Designing a nanobody against phosphoribosylanthranilate isomerase

An aspartate on a loop of the target is our landmark for this site, with arginines nearby and the nonpolar side chains of a helix to one side. The target is N-(5'-phosphoribosyl)anthranilate isomerase from Bacteroidota, an enzyme of tryptophan biosynthesis. All structures and binding outcomes here are computed, and none is measured.

Target sequence: MIVKVCGMRLASNIREAETSGADWMGFIFYERSPRFVGTLPEYLPQHLQRVGVFVNSDYSYIINKVCQFRLDYVQLHGQESPELCRSLHQAGAGVIKAFALREPDDLKQTALYAPYCDWFLFDTPSDAYGGSGKRFDWKLLDSYEGPLPFLLSGGLSPESIESLSRFRNPWWQGIDLNSGFELHPGEKDIPRLKTFINLFKTLDL

Starting nanobody: QVQLVETGGGLVQPGGSLRLSCTASGFKYRIPTSTWYRQAPGKQRELVAVIYAFLGDTNYTDSVRGRFTISRDNTKNMVYLQMNSLKPEDTAVYYCNVNRQNSWGQGTQVTVSS

Folding the sequences together gives this model.
């Protein structure tokens, strides 16, 4: 199981998070995010895969960040086209396409992306509109037929461990951790993160 | 579970050539960035070459630049190190790393001796 820690900004926090047992580290390049990485940190992880997170950015902006941060993956978290995914994939980047799931029909579009991506990420729709704050019903993923592996995302916290221990899907290959593990937006609570990752990796999944 | 197998080492005379290969078995996913390291007896492990995800961009340590070439075949999930104009100081165990992971395989011995 892959553990991704997303929303990293500060060099000292990046150094500490690198020792947490995480496999992937995410950097957010969406200017409206409170976790936006405005400048290159003085330290980037040496032993983790580097993931850049974008929302409706054009190809040239994405490639600039890939070169600047030496990213391994690009995560497309908006309404990006399959054609953009193809272009990035052909250029050699690993490609993660994120989908916000409300209903089973949202999974139908994944077939258009599968030839051009390496991973999917399934997320809870934004609560910017005053939603319930609940995670999407993971049973929606019973209708996902692959073929790509996916990360489970959206509102994961230490309290999610029991739900994660019960979740089963043949294409589920990891989790995405962010706000549920922070002191402040863009600064991870390292003891909380280490404790959770250690527990998660002991689960018999 | 990813397992790394390095091959292609051997004994070669100065000025000779070898091609090292790295196979990542059990790996189901794309390998965007790959690295070769080496460790000579009594020395610390050192970076030799890296191939980055984007457009096959590469970098080398100064002592091998112009002599060694790192490359990748995504269809075979293979990483290569072509070593030309070998010198006695290139003698080492060579290791690949395909995931920025701090785990190592057995490596492959390269010995350059007359």
């Amino acid at each position: 199981m892959i553990v991704k820690v997303c929303g990293m900004r500060l060099a000292s926090n990046i150094r500490e998070a690198e020792t947490s047992g995480a496999d992937w580290m995410g950097f957010i390049f969406y200017e409206r995010s409170p976790r936006f990485v405005g400048t290159l940190p003085e330290y980037l992880p040496q032993h983790l895969q580097r993931v850049g997170v974008f929302v409706n950015s054009d190809y040239s902006y994405i490639i600039n960040k890939v070169c600047q941060f030496r990213l391994d993956y690009v995560q497309l978290h908006g309404q990006e086209s399959p054609e953009l995914c193809r272009s990035l994939h052909q250029a050699g980047a690993g490609v993660i396409k994120a989908f916000a799931l409300r209903e089973p029909d949202d999974l139908k579009q994944t077939a258009l992306y599968a030839p051009y991506c390496d991973w999917f990420l399934f997320d809870t729709p934004s609560d910017a509109y005053g939603g319930s704050g609940k995670r999407f019903d993971w049973k929606l993923l019973d209708s996902y037929e692959g073929p790509l592996p996916f990360l489970l995302s959206g509102g994961l916290s230490p309290e999610s461990i029991e739900s994660l221990s019960r979740f089963r899907n043949p294409w589920w290959q990891g989790i995405d951790l962010n706000s549920g593990f922070e002191l402040h937006p863009g600064e991870k609570d390292i003891p909380r993160l280490k404790t959770f990752i250690n527990l998660f990796k002991t689960l018999d999944l | 579970q990813v397992q790394l197998v390095e091959t292609g080492g051997g004994l070669v005379q100065p000025g000779g050539s070898l091609r090292l290969s790295c196979t990542a078995s059990g790996f189901k996913y794309r390998i965007p960035t790959s690295t070769w390291y080496r460790q000579a007896p009594g020395k610390q492990r050192e970076l030799v070459a890296v191939i980055y995800a984007f457009l096959g961009d590469t970098n080398y340590t100064d002592s091998v630049r112009g002599r060694f070439t790192i490359s990748r075949d995504n269809t075979k999930n293979m990483v290569y190190l072509q070593m030309n104009s070998l010198k006695p100081e290139d003698t080492a165990v060579y290791y690949c790393n395909v995931n920025r992971q701090n785990s190592w395989g057995q490596g492959t011995q390269v010995t350059v001796s007359s």

Numbering runs sequentially along each chain, not by an antibody scheme. The landmark is the target's D72. The nanobody approaches with its three binding loops, CDR1, CDR2 and CDR3. Every mutation is in the binder, and each mutant is compared with the template, the best design so far.

1. We change P to L at position 32 (CDR1), Y to R at 52 (CDR2) and N to D at 99 (CDR3). P32 rests on the target's D72 and Y73, Y52 lies against R70, and N99 grazes Q49. This mutant is predicted to bind far better, and it becomes the template. In a shifted pose, R52 forms a salt bridge with D72 and hydrogen bonds to the backbone of P45, Q46 and L48. D99 hydrogen-bonds to Q49, and L32 keeps Y73. The new polar pairings plausibly help, but the credit cannot be divided.

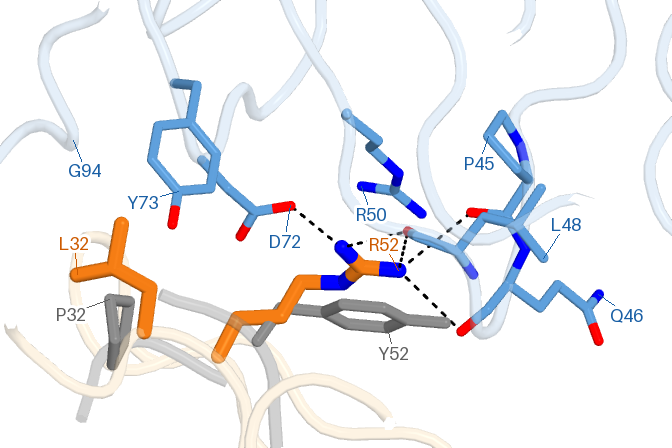
Y to R at 52 and P to L at 32 near the target's Q46, R50, D72 and Y73, with old side chains gray, new ones orange and target residues blue. The close-ups each come from a single predicted structure, whose polar contacts are dashed; the description keeps to bonds found in a majority of the models.

2. Both mutations are in CDR2: V to H at position 50 and R to T at 52. The binder's V50 only brushes the target's Q46, while R52 pairs with D72. The computed outcome is negative for binding, so the template stands. The pose moves, H50 hardly reaches R70, and T52 finds no steady partner. Threonine is short and uncharged, so the lost salt bridge is a likely contributor.

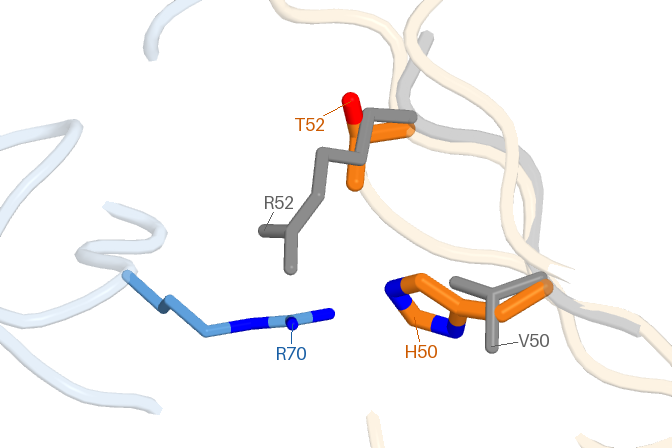
R to T at 52 and V to H at 50, with the target's R70.

3. Next come R to H at position 30 (CDR1) and R to S at 52. R30 hydrogen-bonds to the target's H89 and the A93 backbone and forms a salt bridge with D118; R52 holds D72. Carrying both, the nanobody is predicted to be a far weaker binder than the template. It shifts, leaving H30 just touching D118 and S52 without a lasting contact. Neither replacement has arginine's reach or dependable charge, which may explain the drop.

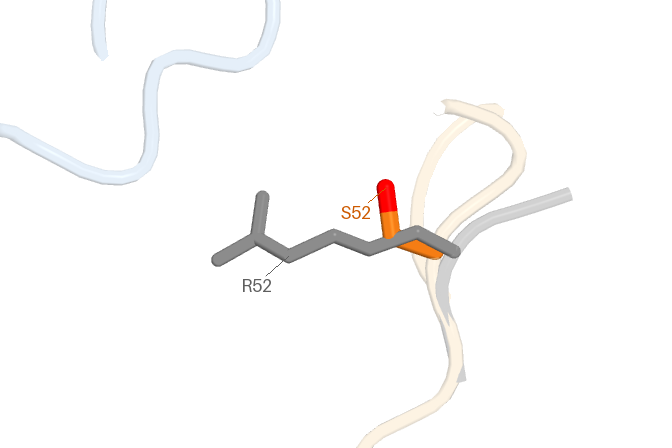
R to S at 52, with no target residue close enough to draw.

4. We change Y to H at position 29 and L to S at 32, both in CDR1, and L to D at 55 in CDR2. Y29 skims the target's W119 and P149, L32 sits on Y73, and L55 lies against V66 and R70. These mutations are expected to weaken binding greatly. No reliable pose emerges, so there are no new contacts to read. Replacing leucines with polar residues may strip away useful nonpolar surface.

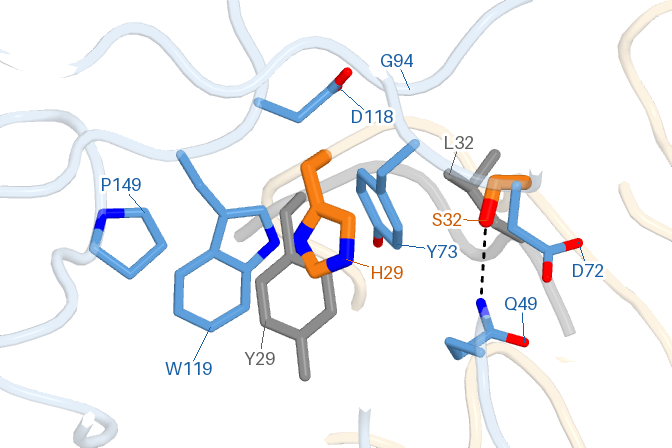
L to S at 32 and Y to H at 29, with the target's Y73, W119 and P149.

5. The mutation is D to M at position 57 in CDR2, where the aspartate forms a salt bridge with the target's R70. Predicted affinity shows no real departure from the template, which we keep. M57 has no steady contact, and in the shifted pose the binder's Y29 gains P149 and Q173. Either the salt bridge is worth little or gains elsewhere offset it.

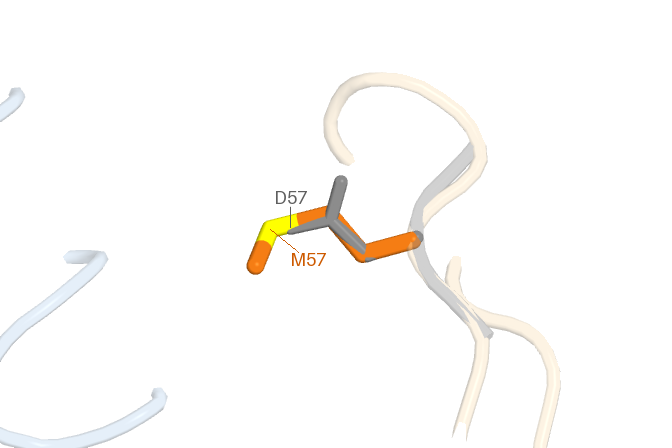
D to M at 57, with no target residue near enough to draw.

6. We change F to V at position 54 (CDR2) and R to F at 100 (CDR3). F54 lies on the target's V66, G92 and A93, while R100 now pairs with D23 and hydrogen-bonds to the A22 backbone. The mutant is predicted to bind better and becomes the template. V54 fits against D72, G92 and A93, and F100 covers H47, L48 and Q49. A compact side chain may suit the first patch and a broad ring the second, though either mutation could account for the gain.

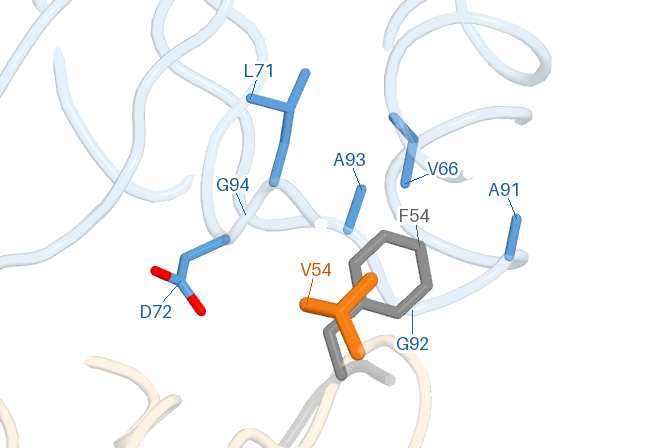
F to V at 54, with the target's V66, D72, G92 and A93.

7. Consider L to F at position 55, where leucine touches the target's V66, C67 and R70. Against the template, the computed effect on binding is negative, and leucine stays. F55 reaches I63, C67 and A91 instead, and the binder's R52 loses its backbone partners Q46 and L48. The larger ring may displace CDR2, though the contacts alone do not settle the cause.

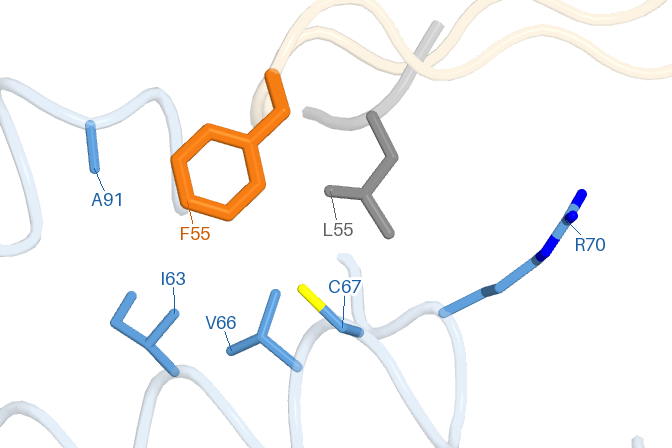
L to F at 55, with the target's I63, V66, C67, R70 and A91.

8. This mutant has Y to L at position 29, L to E at 55 and D to W at 57. Y29 rests on the target's W119, L55 on V66, C67 and R70, and D57 pairs with R70. So changed, the nanobody is modelled as a far weaker binder. It has no dependable pose. Like mutant 4, it removes Y29 and puts an acid beside a largely nonpolar helix surface, making both suspects without isolating either.

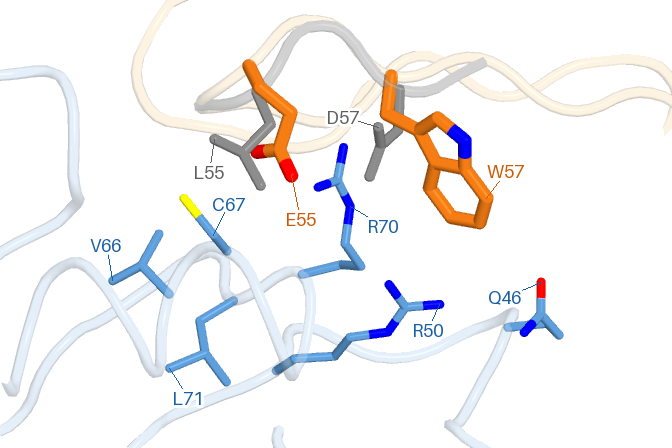
L to E at 55 and D to W at 57, laid onto the template's pose near the target's V66, C67 and R70.

9. We change F to Q at position 100, where the ring covers the target's H47, L48 and Q49. This is expected to weaken binding, and phenylalanine stays. Q100 touches D23 and H47 but leaves L48 and Q49. Since this mutation stands alone, it supports the idea that a flat, nonpolar ring suits the patch better than a flexible amide.

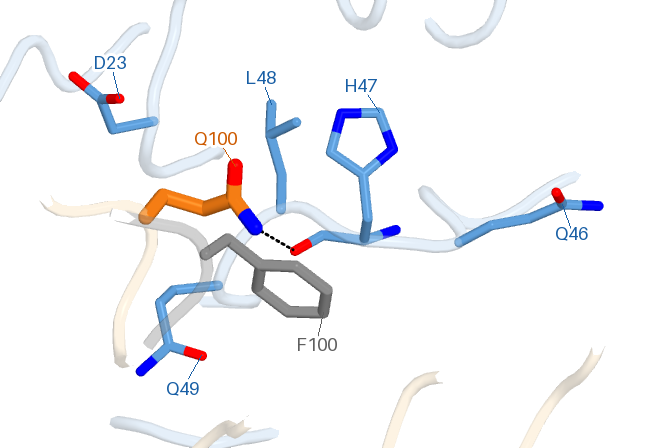
F to Q at 100, with the target's D23, H47, L48 and Q49.

10. The mutations are Y to W at position 29 and R to N at 52. Y29 lies on the target's W119, and R52 binds D72 and the backbone of Q46 and L48. Predicted affinity declines steeply from the template. W29 still meets W119, while N52 offers only a hydrogen bond to D72. That is probably a poor substitute for a charge pair, although the bulkier W29 may also cost something.

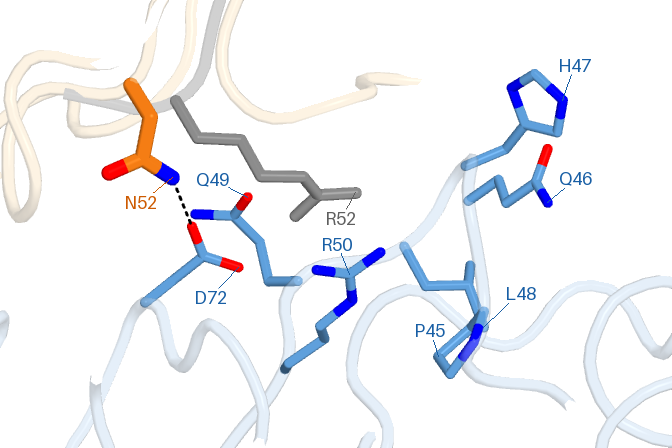
R to N at 52, with the target's Q46, L48, R50 and D72.

11. Now take R to P at position 52 alone, replacing the side chain that pairs with the target's D72. The mutant is predicted to bind far worse. P52 makes no stable contact, the pose shifts, and the binder's V54 and L55 lose D72 and V66 respectively. This ties the loss to position 52, though proline may distort the backbone as well as remove the charge.

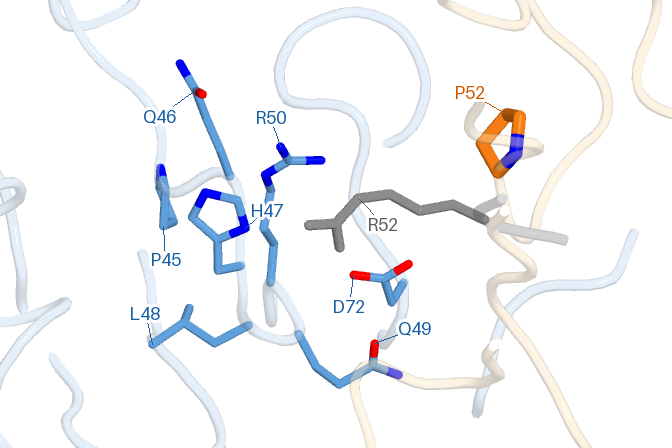
R to P at 52, with the target's Q46, L48, R50 and D72.

12. We combine T to L at position 33 (CDR1) with R to T at 52. T33 hydrogen-bonds to the target's Q49, and R52 pairs with D72. The computed outcome is strongly negative for binding. No trustworthy pose is found. Mutant 2 also carries T52 yet still docks, so losing the hydroxyl at 33 may add to the damage, although the two differ elsewhere too.

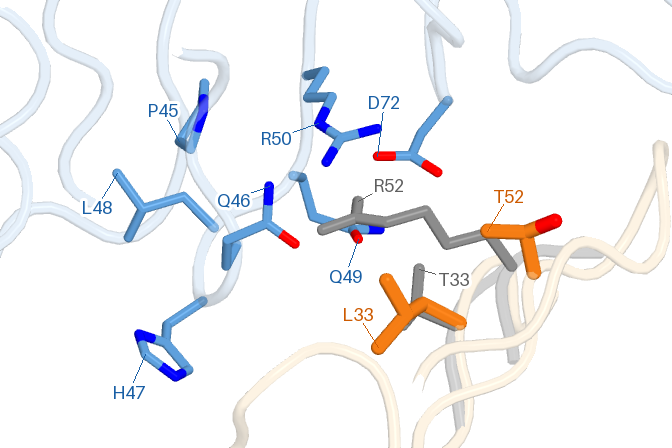
R to T at 52 and T to L at 33, laid onto the template's pose near the target's Q49 and D72.

13. In CDR3 we change D to N at position 99 and F to G at 100. D99 hydrogen-bonds to the target's Q49, and F100 covers H47, L48 and Q49. With these mutations the nanobody is predicted to be a weaker binder than the template. N99 instead makes a backbone hydrogen bond with W24, and G100 only grazes I2 and D23. Both positions leave Q49, a plausible reason for the decline.

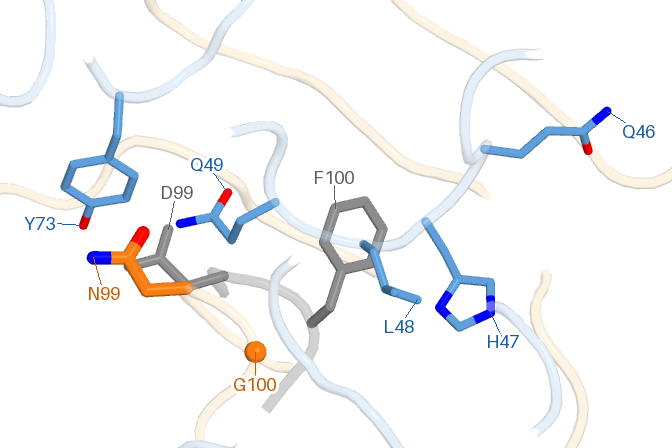
F to G at 100 and D to N at 99, with the target's H47, L48 and Q49.

14. The mutation is D to I at position 99, where aspartate hydrogen-bonds to the target's Q49. Binding is expected to weaken greatly. I99 finds no steady partner, the pose moves, and the binder's T33 also lets go of Q49. Isoleucine's side chain cannot accept a hydrogen bond, so this polar pairing may help hold the whole nanobody in register.

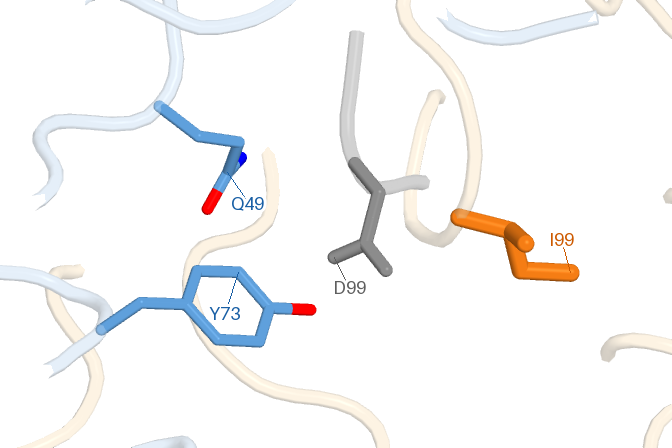
D to I at 99, with the target's Q49 and Y73.

15. We change R to K at position 30, L to I at 32 and F to Y at 100. R30 engages the target's H89, A93 and D118, L32 rests on Y73, and F100 covers H47, L48 and Q49. Predicted affinity stays about level, and we keep the template. K30 retains H89 and D118, I32 touches D72, Y73 and G94, and Y100 covers the same patch. Each replacement preserves its chemical class, which likely explains the tolerance.

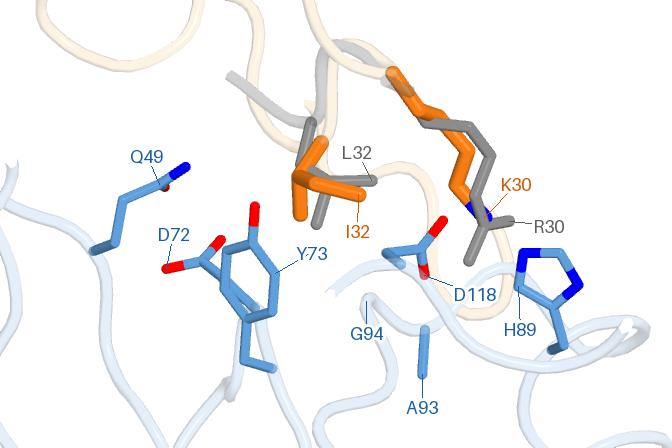
R to K at 30 and L to I at 32, with the target's Y73, H89, G94 and D118.

16. Consider D to E at position 99, the hydrogen-bond partner of the target's Q49. The mutant is predicted to bind about equally well, so aspartate stays. E99 keeps the bond to Q49 and adds one to Y73, with no evident net gain. Alongside isoleucine, this suggests that the carboxylate matters more than its exact reach.

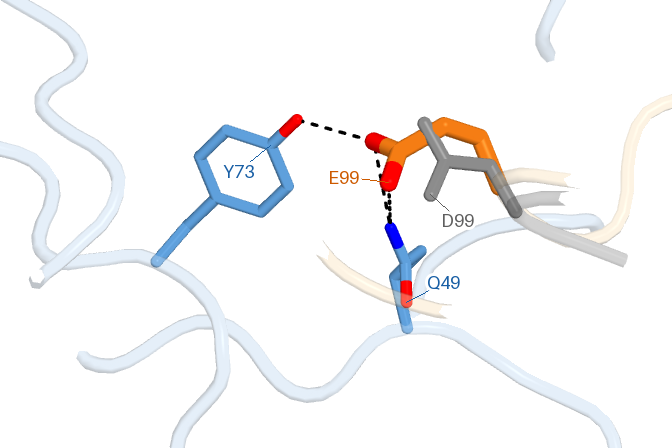
D to E at 99, with the target's Q49 and Y73.

17. We return to D to M at position 57, now with V54 and F100 in place; D57 still pairs with the target's R70. The computed outcome is positive for binding, and this mutant becomes the template. M57 now lies along V66, C67 and R70, and the binder's K28 and Y29 gain hydrogen bonds to Q173. R52 gives up Q46 and L48 but keeps D72. Methionine finds no partner in mutant 5, so its value apparently depends on a background that lets it reach the helix.

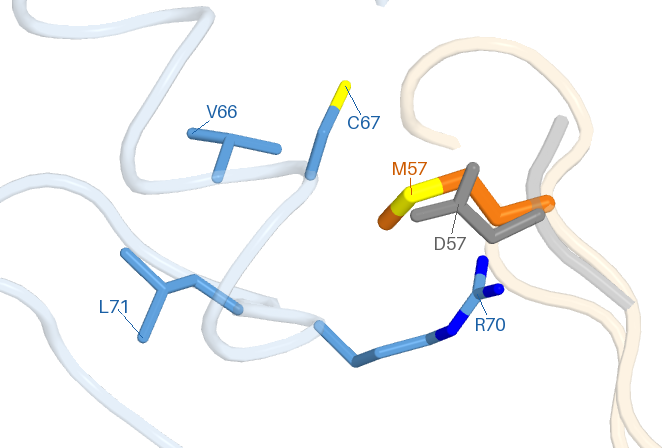
D to M at 57, with the target's V66, C67 and R70.

18. The mutations are R to Y at position 52 and F to G at 100. R52 pairs with the target's D72 and hydrogen-bonds to the R70 backbone, while F100 covers H47, L48 and Q49. Carrying both, the nanobody is modelled as a far weaker binder than the template. Y52 merely leans on R70, and G100 scarcely meets H47. The salt bridge and the ring's coverage disappear together, and both likely contribute.

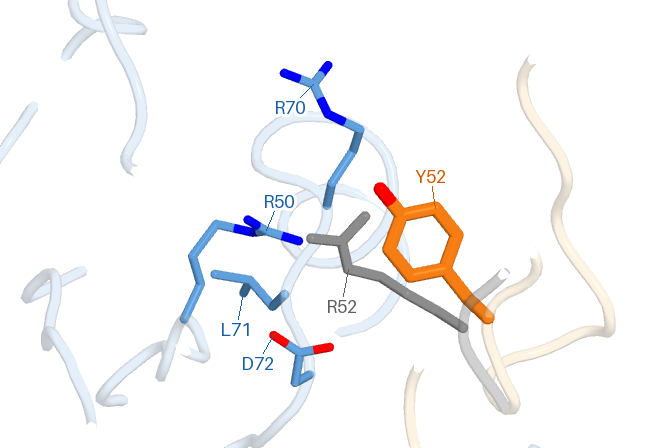
R to Y at 52, with the target's R50, R70 and D72.

The best design overall is mutant 17, which carries L32, R52, V54, M57, D99 and F100. It is predicted to bind far better than the start, and its modelled interface is a confident one.

Final nanobody: QVQLVETGGGLVQPGGSLRLSCTASGFKYRILTSTWYRQAPGKQRELVAVIRAVLGMTNYTDSVRGRFTISRDNTKNMVYLQMNSLKPEDTAVYYCNVDFQNSWGQGTQVTVSS

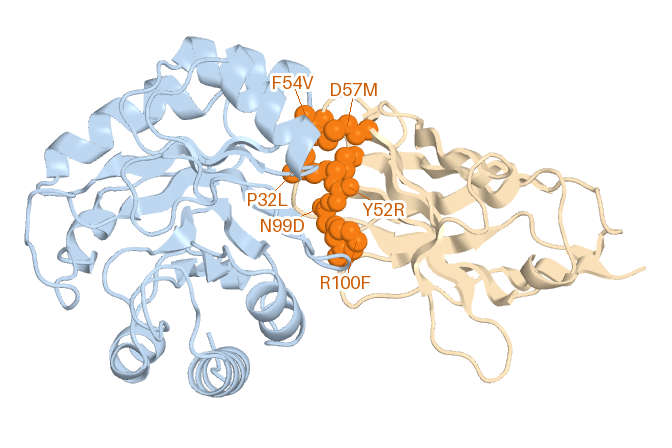
The final complex, with the target pale blue, the binder pale orange and side chains that differ from the start as orange spheres.

What does this target want? The predictions favor arginine at binder position 52, facing the target's D72. That salt bridge persists through every improvement while its backbone partners vary. They also favor an acid, D or E, at 99 for the target's Q49, and an aromatic ring, F or Y, at 100 over H47, L48 and Q49.

With less direct evidence, they support R or K at 30 for the target's H89 and D118, L or I at 32 against Y73, tyrosine at 29 on W119, and threonine at 33 for Q49 and D72. Toward the helix bearing V66 and C67 and the neighboring loop, they favor nonpolar side chains: valine at 54, leucine at 55 and, in this background, methionine at 57.

The predictions argue against an uncharged residue at 52, isoleucine at 99, glutamine or glycine at 100, and phenylalanine at 55. Acids at 55 also look unpromising, though they appear only alongside other mutations.